# Editing an antibody Fv against a Cro/CI family transcriptional regulator

A histidine, the only one in the target sequence, sat on a helix among charged and hydrophobic neighbours. That surface of a bacterial Cro/CI family transcriptional regulator was the setting for this ranked series of antibody Fv variants.

Target sequence: MQIIVRLDVMLAKRKMKSKDLAEHIGISTQNLSLLKTGQVRGIRFETLAKICAALECQPGDLLEAVPEE

Starting design: VH: QITLKESGPTLVKPTQTLTLTCTFSGFSLDTVGVSISWIRQPPGKALEWLALILANGKKRNNPSLKSRLTVTKDTSKNQVVLTMTNMDPVDTATYYCARDYGRYYFEYWGQGTLVTVSS VL: DIQMTQSPSSLSTSVGDRVTITCRASQGIDDDLAWYQQKPGKAPKLLIYEADSLYSGVASRFSGSGSGTDFTFTISSLQPEDVATYFCQQSDGDVFTFGQGTKLEIK

Predicted complex (target, then binder):
């Protein structure tokens, strides 16, 4: 099982730009970009909660567990 | 039900300081993604964006006015306050507060308050 | 600041006609453009956001298109209640700016 980050899908669904989300949750656009591309080893629950609030979604909308090939 | 209402003086003399309060209901300014802006419209003229404040406390001011503007919030009172120093007759306008949710398009507006700057 | 130039400044037409209003940005703003309706003595009402997305509860006769610098707002069939001033607004820059408005009347 591996975790896929679906942040780009939710940004598109809410028509919210990455730079605006970063401003609202108080992280750099660089750190948000790393999260979008899955180039992170983890996400703090505090950051996850802020993203969910701003995008009006649940953690399961942002993270999906999928089988490895 | 989301509402916003502007309150404060309707007549101000030149050089005085204007203080306007936006009182809102139906949402919290502690909600990530929410912002409140102040926008004014001189009679018969285009809207001019003045300032905003975010839930995280970040502020952005129109640089053409930034030395005159202060925006603050009191989340316990559901209020945002605009202070504008050294008022001049050209500042005569209807002043609005408006809310957006993360995209900087103003979905909800107060009714506006006309502020006249005159001796 | 990004300047927003609207045309025409006023327009008089008949009920049932197609209305077209344009907005030009002084630099590229992607699709970061909204359209508002304002009636005398009232606050603006959001109609269109992200250049072409209809806001909830807004009549389908209103539409928007464009990207970059050139944007178009259309009323497919003018109704009597559409008499108002229409404004564009950009949100791409750090300073949000509005067009001068287009006053729409029925002849």
């Amino acid at each position: 099982m591996q975790i896929i980050v679906r942040l780009d899908v939710m940004l598109a669904k809410r028509k919210m730009k990455s730079k605006d989300l970063a401003e609202h949750i108080g992280i750099s656009t660089q750190n948000l970009s790393l999260l979008k591309t899955g180039q992170v080893r983890g996400i703090r629950f505090e950051t996850l909660a802020k993203i969910c609030a701003a995008l009006e979604c649940q953690p399961g909308d942002l993270l999906e567990a999928v089988p490895e090939e | 039900q989301i509402t916003l209402k502007e309150s404060g003086p309707t007549l101000v003399k030149p050089t005085q300081t204007l203080t306007l309060t936006c009182t809102f209901s139906g949402f919290s300014l502690d909600t990530v993604g929410v912002s409140i802006s102040w926008i004014r419209q001189p009679p018969g003229k285009a809207l001019e964006w003045l300032a905003l404040i975010l839930a995280n406390g970040k502020k952005r001011n129109n640089p053409s006015l930034k030395s005159r503007l202060t925006v603050t919030k009191d989340t316990s009172k559901n209020q945002v306050v605009l202070t504008m120093t050294n008022m001049d007759p050209v500042d005569t306008a209807t002043y609005y507060c408006a809310r957006d949710y993360g995209r900087y398009y103003f979905e909800y507006w107060g009714q506006g308050t006309l502020v006249t700057v005159s001796s | 600041d990004i300047q927003m130039t609207q045309s025409p400044s006023s327009l008089s037409t008949s009920v049932g006609d197609r209305v077209t209003i344009t907005c030009r940005a002084s630099q590229g703003i992607d699709d970061d453009l909204a359209w508002y309706q304002q009636k005398p003595g009232k606050a603006p009402k959001l109609l269109i956001y992200e250049a072409d997305s209809l806001y909830s509860g807004v009549a389908s006769r209103f539409s928007g298109s464009g990207s970059g610098t050139d944007f178009t707002f259309t009323i497919s069939s003018l109704q009597p209640e559409d008499v108002a001033t229409y404004f564009c607004q950009q949100s791409d820059g750090d300073v949000f700016t509005f067009g001068q408005g287009t006053k729409l009347e029925i002849k």

All structures and outcomes were computed, and none was confirmed by experiment. Each round applied one or two edits to the reference, meaning the best design so far. Binder residues carry the label VH or VL, and numbering runs sequentially along each chain.

## Round 1: VH Y101F + Y104L

Two CDR-H3 tyrosines became phenylalanine and leucine. Their original contacts were unknown, because the starting design could not be placed reliably on the target. Computed binding went down, and the start remained the reference. The variant's placement was also uncertain, leaving no structural explanation.

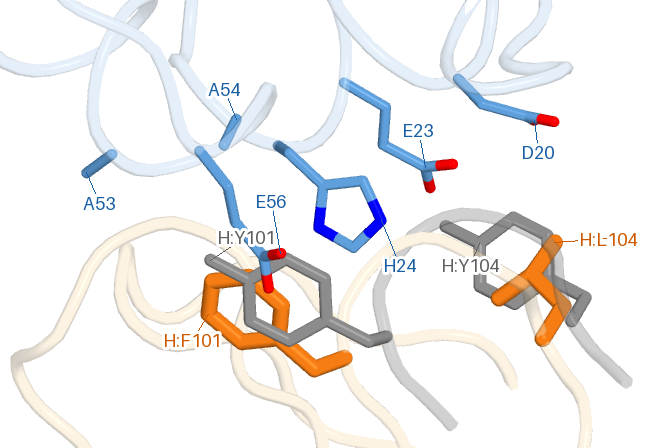
VH Y101F + Y104L, with old side chains in gray, new ones in orange and target residues, including D20, E23 and H24, in blue. Here and below, any dashes link polar atoms that lie close in one sampled model; the text follows the consensus of the predictions, so the two can differ.

## Round 2: VH V32I + G33L

In CDR-H1, a valine and a glycine with no assignable contacts gave way to larger hydrophobic residues. Predicted affinity increased greatly, and this variant became the reference.

VH I32 rested against target K50, A53 and A54. VH L33 lay against target M16, H24 and A54, and its backbone hydrogen-bonded to H24. Covering this largely nonpolar patch probably anchored the loop, although the credit belonged to the pair.

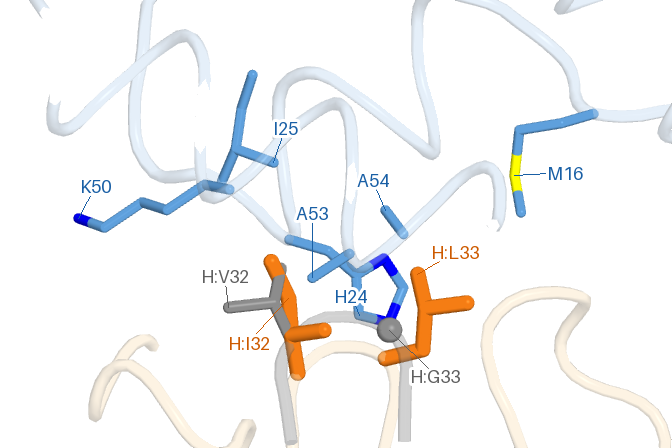
VH V32I + G33L beside target M16, H24, I25, K50, A53 and A54.

## Round 3: VH G102N + VL D92E

Asparagine replaced VH G102 in CDR-H3, which had grazed target M16, D20 and H24. Glutamate replaced VL D92 in CDR-L3, which had held target K19 by a salt bridge and a backbone hydrogen bond. The pair was predicted to be damaging and was dropped.

VH N102 met target M16 and made a backbone hydrogen bond to H24, while VL E92 kept both links and added a salt bridge to target K17. However, VH Y104 lost its packing against target D20, and VH R103 approached the like-charged target K17. These shifts may have outweighed the gains.

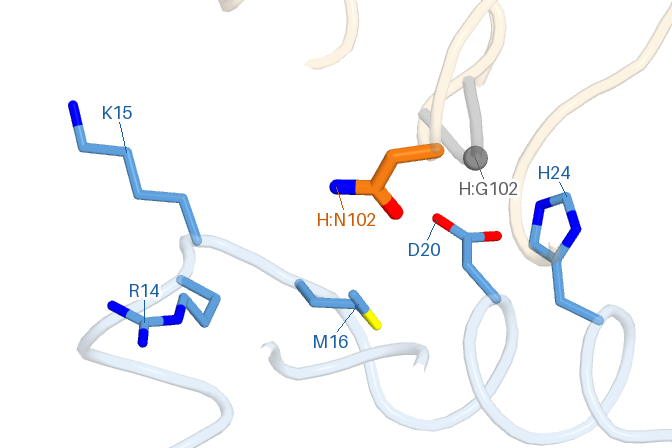
VH G102N with target M16, D20 and H24.

## Round 4: VH L33V

The leucine touching target M16, H24 and A54 was shortened to valine. Computed binding went down sharply, so leucine stayed. The complex no longer had a dependable arrangement to inspect, but valine, which branches close to the backbone, plausibly lacked the necessary reach.

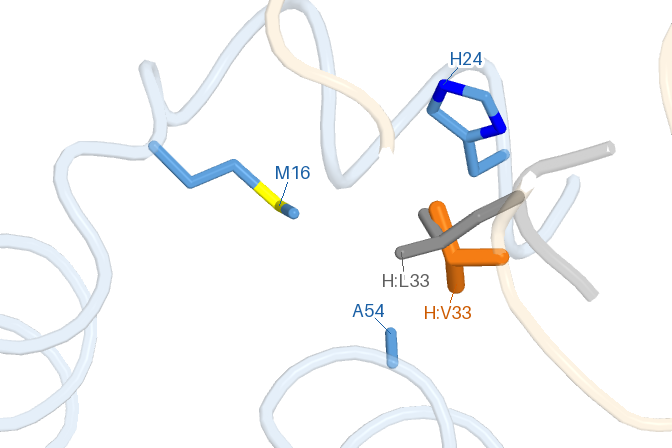
VH L33V near target M16, H24 and A54.

## Round 5: VH I32M

Flexible methionine took the place of the isoleucine lying against target K50, A53 and A54. Predicted affinity decreased, and the reference stood. VH M32 kept those partners and also reached target H24, so the contacts did not explain the loss. Holding a more mobile side chain still may have carried a cost.

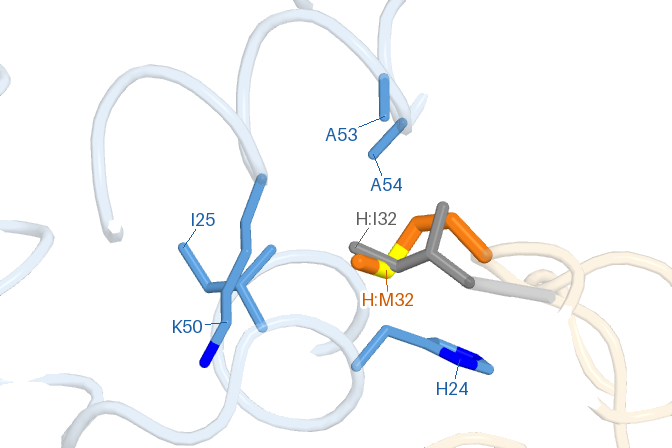
VH I32M alongside target H24, K50, A53 and A54.

## Round 6: VH L33W

Tryptophan, the largest side chain, was tried where leucine met target M16, H24 and A54. The edit was predicted to be damaging and was not kept.

VH W33 additionally touched target D20 and L21 and hydrogen-bonded to the A54 backbone. Meanwhile VH I32 traded target K50 for H24, and VL D92 lost its salt bridge to target K19. The bulky ring seemed to win its contacts by disturbing the fit elsewhere.

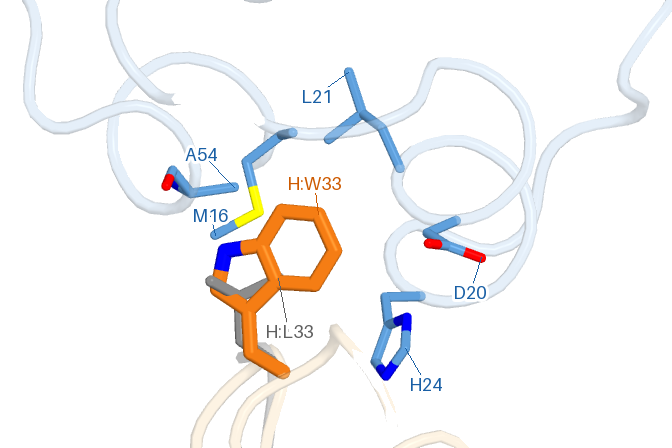
VH L33W among target M16, D20, L21, H24 and A54.

## Round 7: VL E50Y

A CDR-L2 glutamate, which leaned on target K15 without forming a salt bridge, became tyrosine. Computed binding went up, and the edit joined the reference.

VL Y50 packed against target K15 and K17 and hydrogen-bonded to the K15 backbone, while VH R103 gained contact with target M16. Lysine carries a long hydrocarbon stem beneath its charge, and an aromatic ring probably covered that surface better than glutamate had.

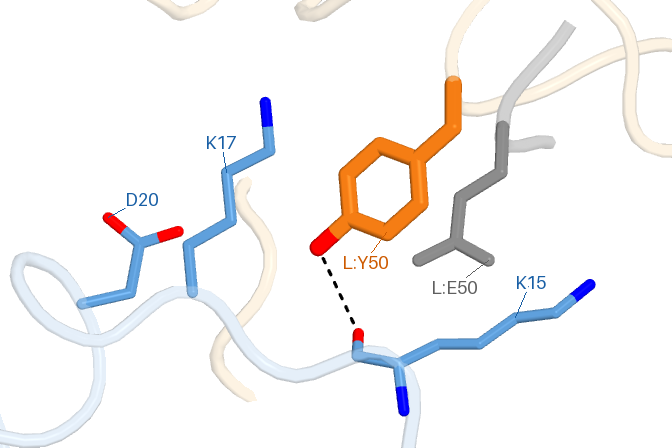
VL E50Y with target K15, K17 and D20.

## Round 8: VL D92T

Threonine removed the charge of the aspartate that made a salt bridge and a backbone hydrogen bond to target K19. The edit was predicted to be tolerated, with no clear gain, so the reference was unchanged. VL T92 only brushed the lysine. The lost links were apparently worth little, as often happens when water competes for charged groups.

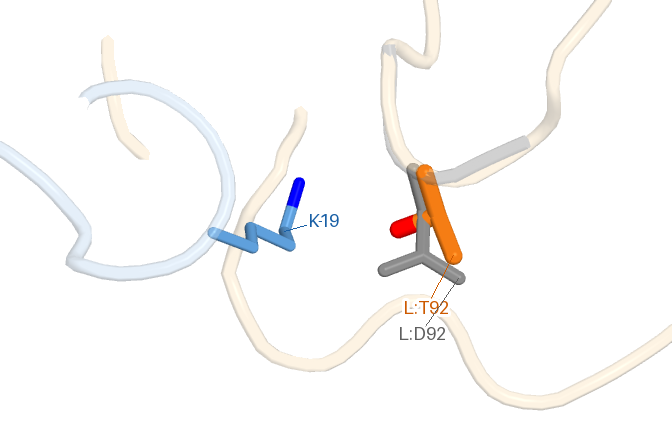
VL D92T next to target K19.

## Round 9: VH G102K

The glycine in faint contact with target M16, D20 and H24 received a long, positive side chain. Predicted affinity decreased, and glycine was retained.

VH K102 settled against target M16, while VH R103 lost that contact. Target K19 gained a hydrogen bond to the VL S91 backbone but lost its salt bridge with VL D92. Together with round 3, this suggested that the loop had little room for a side chain here.

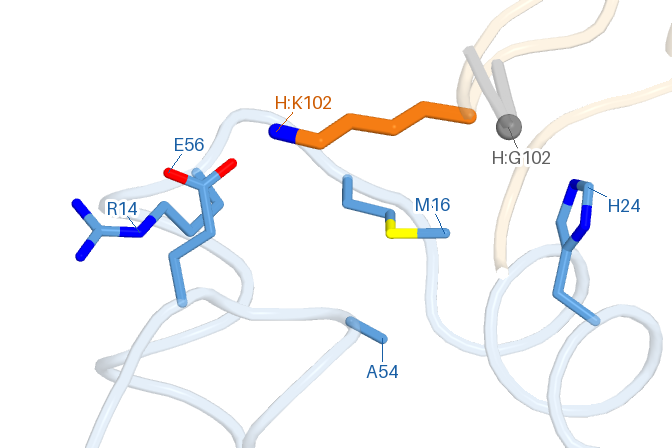
VH G102K near target R14, M16, H24, A54 and E56.

## Round 10: VH L33T

Small, polar threonine replaced the leucine spanning target M16, H24 and A54. Computed binding went down steeply, and the edit was discarded.

VH T33 reached only target A54 and lacked the backbone hydrogen bond to H24. New contacts elsewhere, including a hydrogen bond from VH Y101 to target E56, did not compensate. Like valine, threonine was probably too short to fill the space.

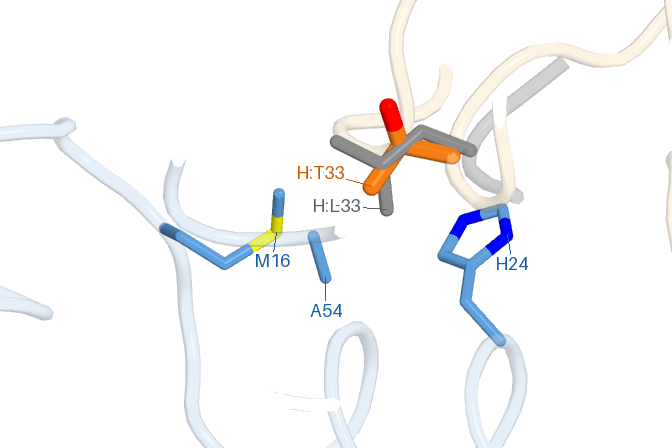
VH L33T beside target M16, H24 and A54.

## Round 11: VH K58V + R103S

Two long, positive side chains were cut back. VH K58 in CDR-H2 had packed against target E23 and formed a salt bridge with it. VH R103 in CDR-H3 had touched target M16 and hydrogen-bonded to the backbone of R14 and K15. The combination was predicted to be severely damaging, so both originals stayed.

VH V58 scarcely reached target E23, and VH S103 only skimmed target K15, M16 and D20. Losing polar links on two loops was the likely cause, though each edit's share was unknown.

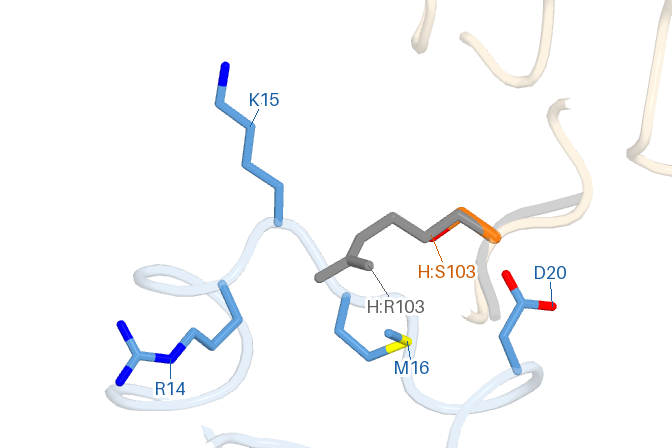
VH R103S with target R14, K15, M16 and D20.

## Round 12: VL D92Y

The aspartate paired with target K19 was exchanged for tyrosine. Predicted affinity held about level, and the reference kept aspartate. VL Y92 made only glancing contact with the lysine. Two very different replacements had now given up the same links without clear cost, suggesting a permissive position.

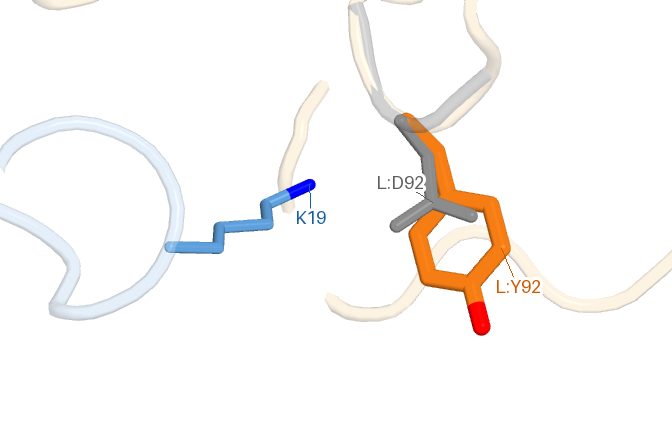
VL D92Y beside target K19.

## Round 13: VH L54G

This edit removed the CDR-H2 side chain resting on target E23 and H24. A large decrease in predicted affinity followed, and leucine was kept.

VH G54 had no lasting contact with the target. VH N56 lost its hydrogen bond to the target E23 backbone, and VH R103 let go of target M16 and the K15 backbone. Although other binder residues gained contacts with target H24, the leucine appeared to support the seating of more than its own loop.

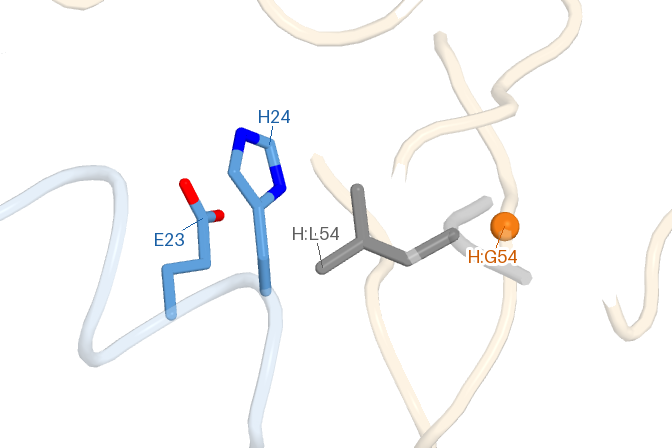
VH L54G with target E23 and H24.

## Round 14: VH D100S

An aspartate early in CDR-H3, with no persistent target contact, became serine. The edit was predicted to be advantageous and was carried forward.

VH S100 also stayed clear of the target, so the effect was presumably indirect, perhaps through loop shape. VH G102 gained a backbone hydrogen bond to target H24, and VH R103 packed against target K17 despite their like charges. In exchange, VH R103 and VL Y50 lost hydrogen bonds to the target backbone at R14 and K15 respectively, and VL D32 stopped packing against target K17.

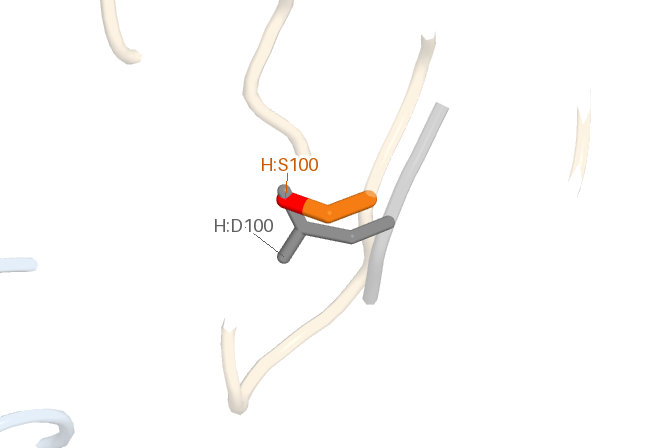
VH D100S, with no target residue near enough to be drawn.

## Round 15: VH L33M

Methionine was substituted for the leucine that still lay against target M16, H24 and A54. Computed binding was essentially unchanged, and leucine remained in the reference. VH M33 touched the same residues, consistent with a need for a medium-sized hydrophobic side chain with enough reach.

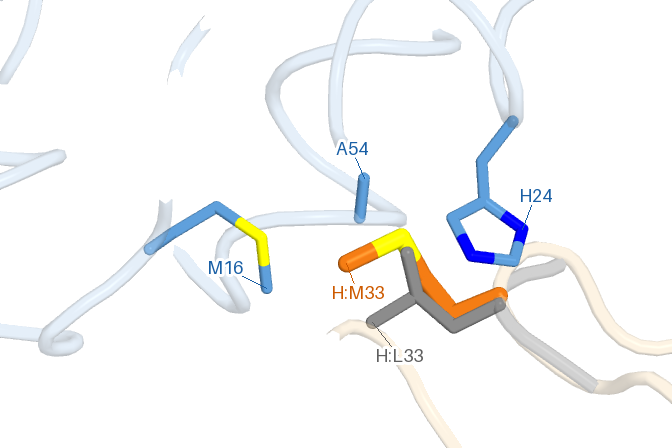
VH L33M among target M16, H24 and A54.

## Round 16: VL Y50K

The tyrosine leaning on target K15 became lysine. Predicted affinity decreased, so tyrosine stayed.

VL K50 still touched target K15, but VH R103 lost target M16, and a salt bridge to target K17 passed from VL D30 to VL D92. A positive charge probably suited this lysine-rich loop less well than a neutral ring, which had now outranked side chains of both charges.

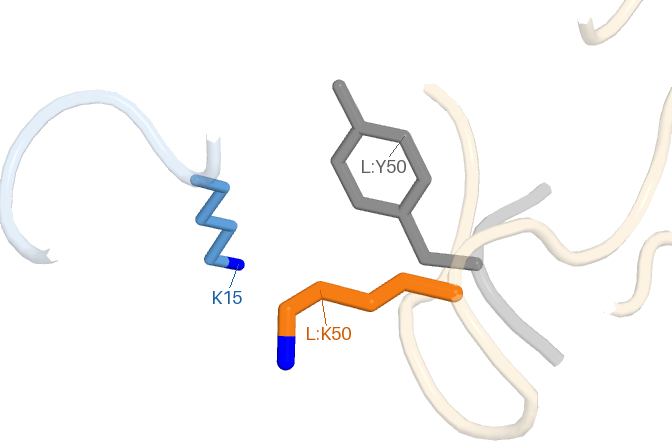
VL Y50K next to target K15.

## Round 17: VL S53D + S91E

Two serines became acidic: VL S53 in CDR-L2, which had grazed target K15, and VL S91 in CDR-L3, which had grazed target K19. Computed binding went down by a wide margin, and neither edit was kept.

VL D53 formed a salt bridge with target K15, but VL E91 sat close to the negative target D20. Salt bridges from VL D31 to target K17 and from VL D32 to target K19 disappeared. Repulsion in an already acidic part of the binder was a plausible cause, although neither edit was tested alone.

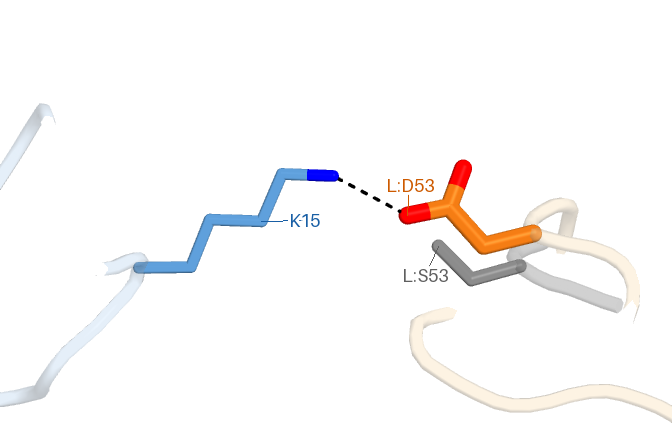
VL S53D beside target K15.

## The final design: VH V32I + G33L + D100S + VL E50Y

The reference set in round 14 was the best design overall. Its predicted affinity was far above that of the start, and its interface was modelled with confidence.

Final design: VH: QITLKESGPTLVKPTQTLTLTCTFSGFSLDTILVSISWIRQPPGKALEWLALILANGKKRNNPSLKSRLTVTKDTSKNQVVLTMTNMDPVDTATYYCARSYGRYYFEYWGQGTLVTVSS VL: DIQMTQSPSSLSTSVGDRVTITCRASQGIDDDLAWYQQKPGKAPKLLIYYADSLYSGVASRFSGSGSGTDFTFTISSLQPEDVATYFCQQSDGDVFTFGQGTKLEIK

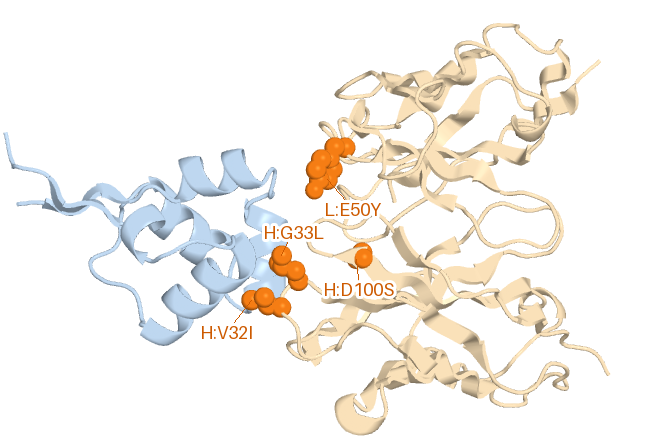
The whole final complex, with the target in pale blue, the binder in pale orange and side chains that differ from the start as orange spheres.

## What the predictions favored against this target

The predictions favored hydrophobic cover around target H24. Isoleucine at VH 32, against target I25, K50, A53 and A54, did better than methionine. VH 33 needed leucine or methionine to span target M16, H24 and A54, and VH L54 supplied important packing against target E23 and H24.

Polar contacts surrounded this centre. VH K58 and R60 formed salt bridges with target E23, VH N56 and Y104 hydrogen-bonded to target E23 and H24, and VH R103 held the target K15 backbone, although none was edited alone. Within CDR-H3, glycine was preferred at VH 102 and serine over aspartate at VH 100.

The target's lysines were best met by tyrosine at VL 50, against target K15, while VL D30, D31 and D32 paired with target K17 and the last also with K19. VL 92 accepted aspartate, threonine or tyrosine.

The changes to avoid, by these predictions, were short branched or very bulky residues at VH 33, loss of the VH 54 side chain, trimming VH K58 and R103 together, a charge at VL 50, and acids at both VL 53 and 91. Extra contacts often came with lower computed binding, so each had to be weighed against what the rest of the interface gave up.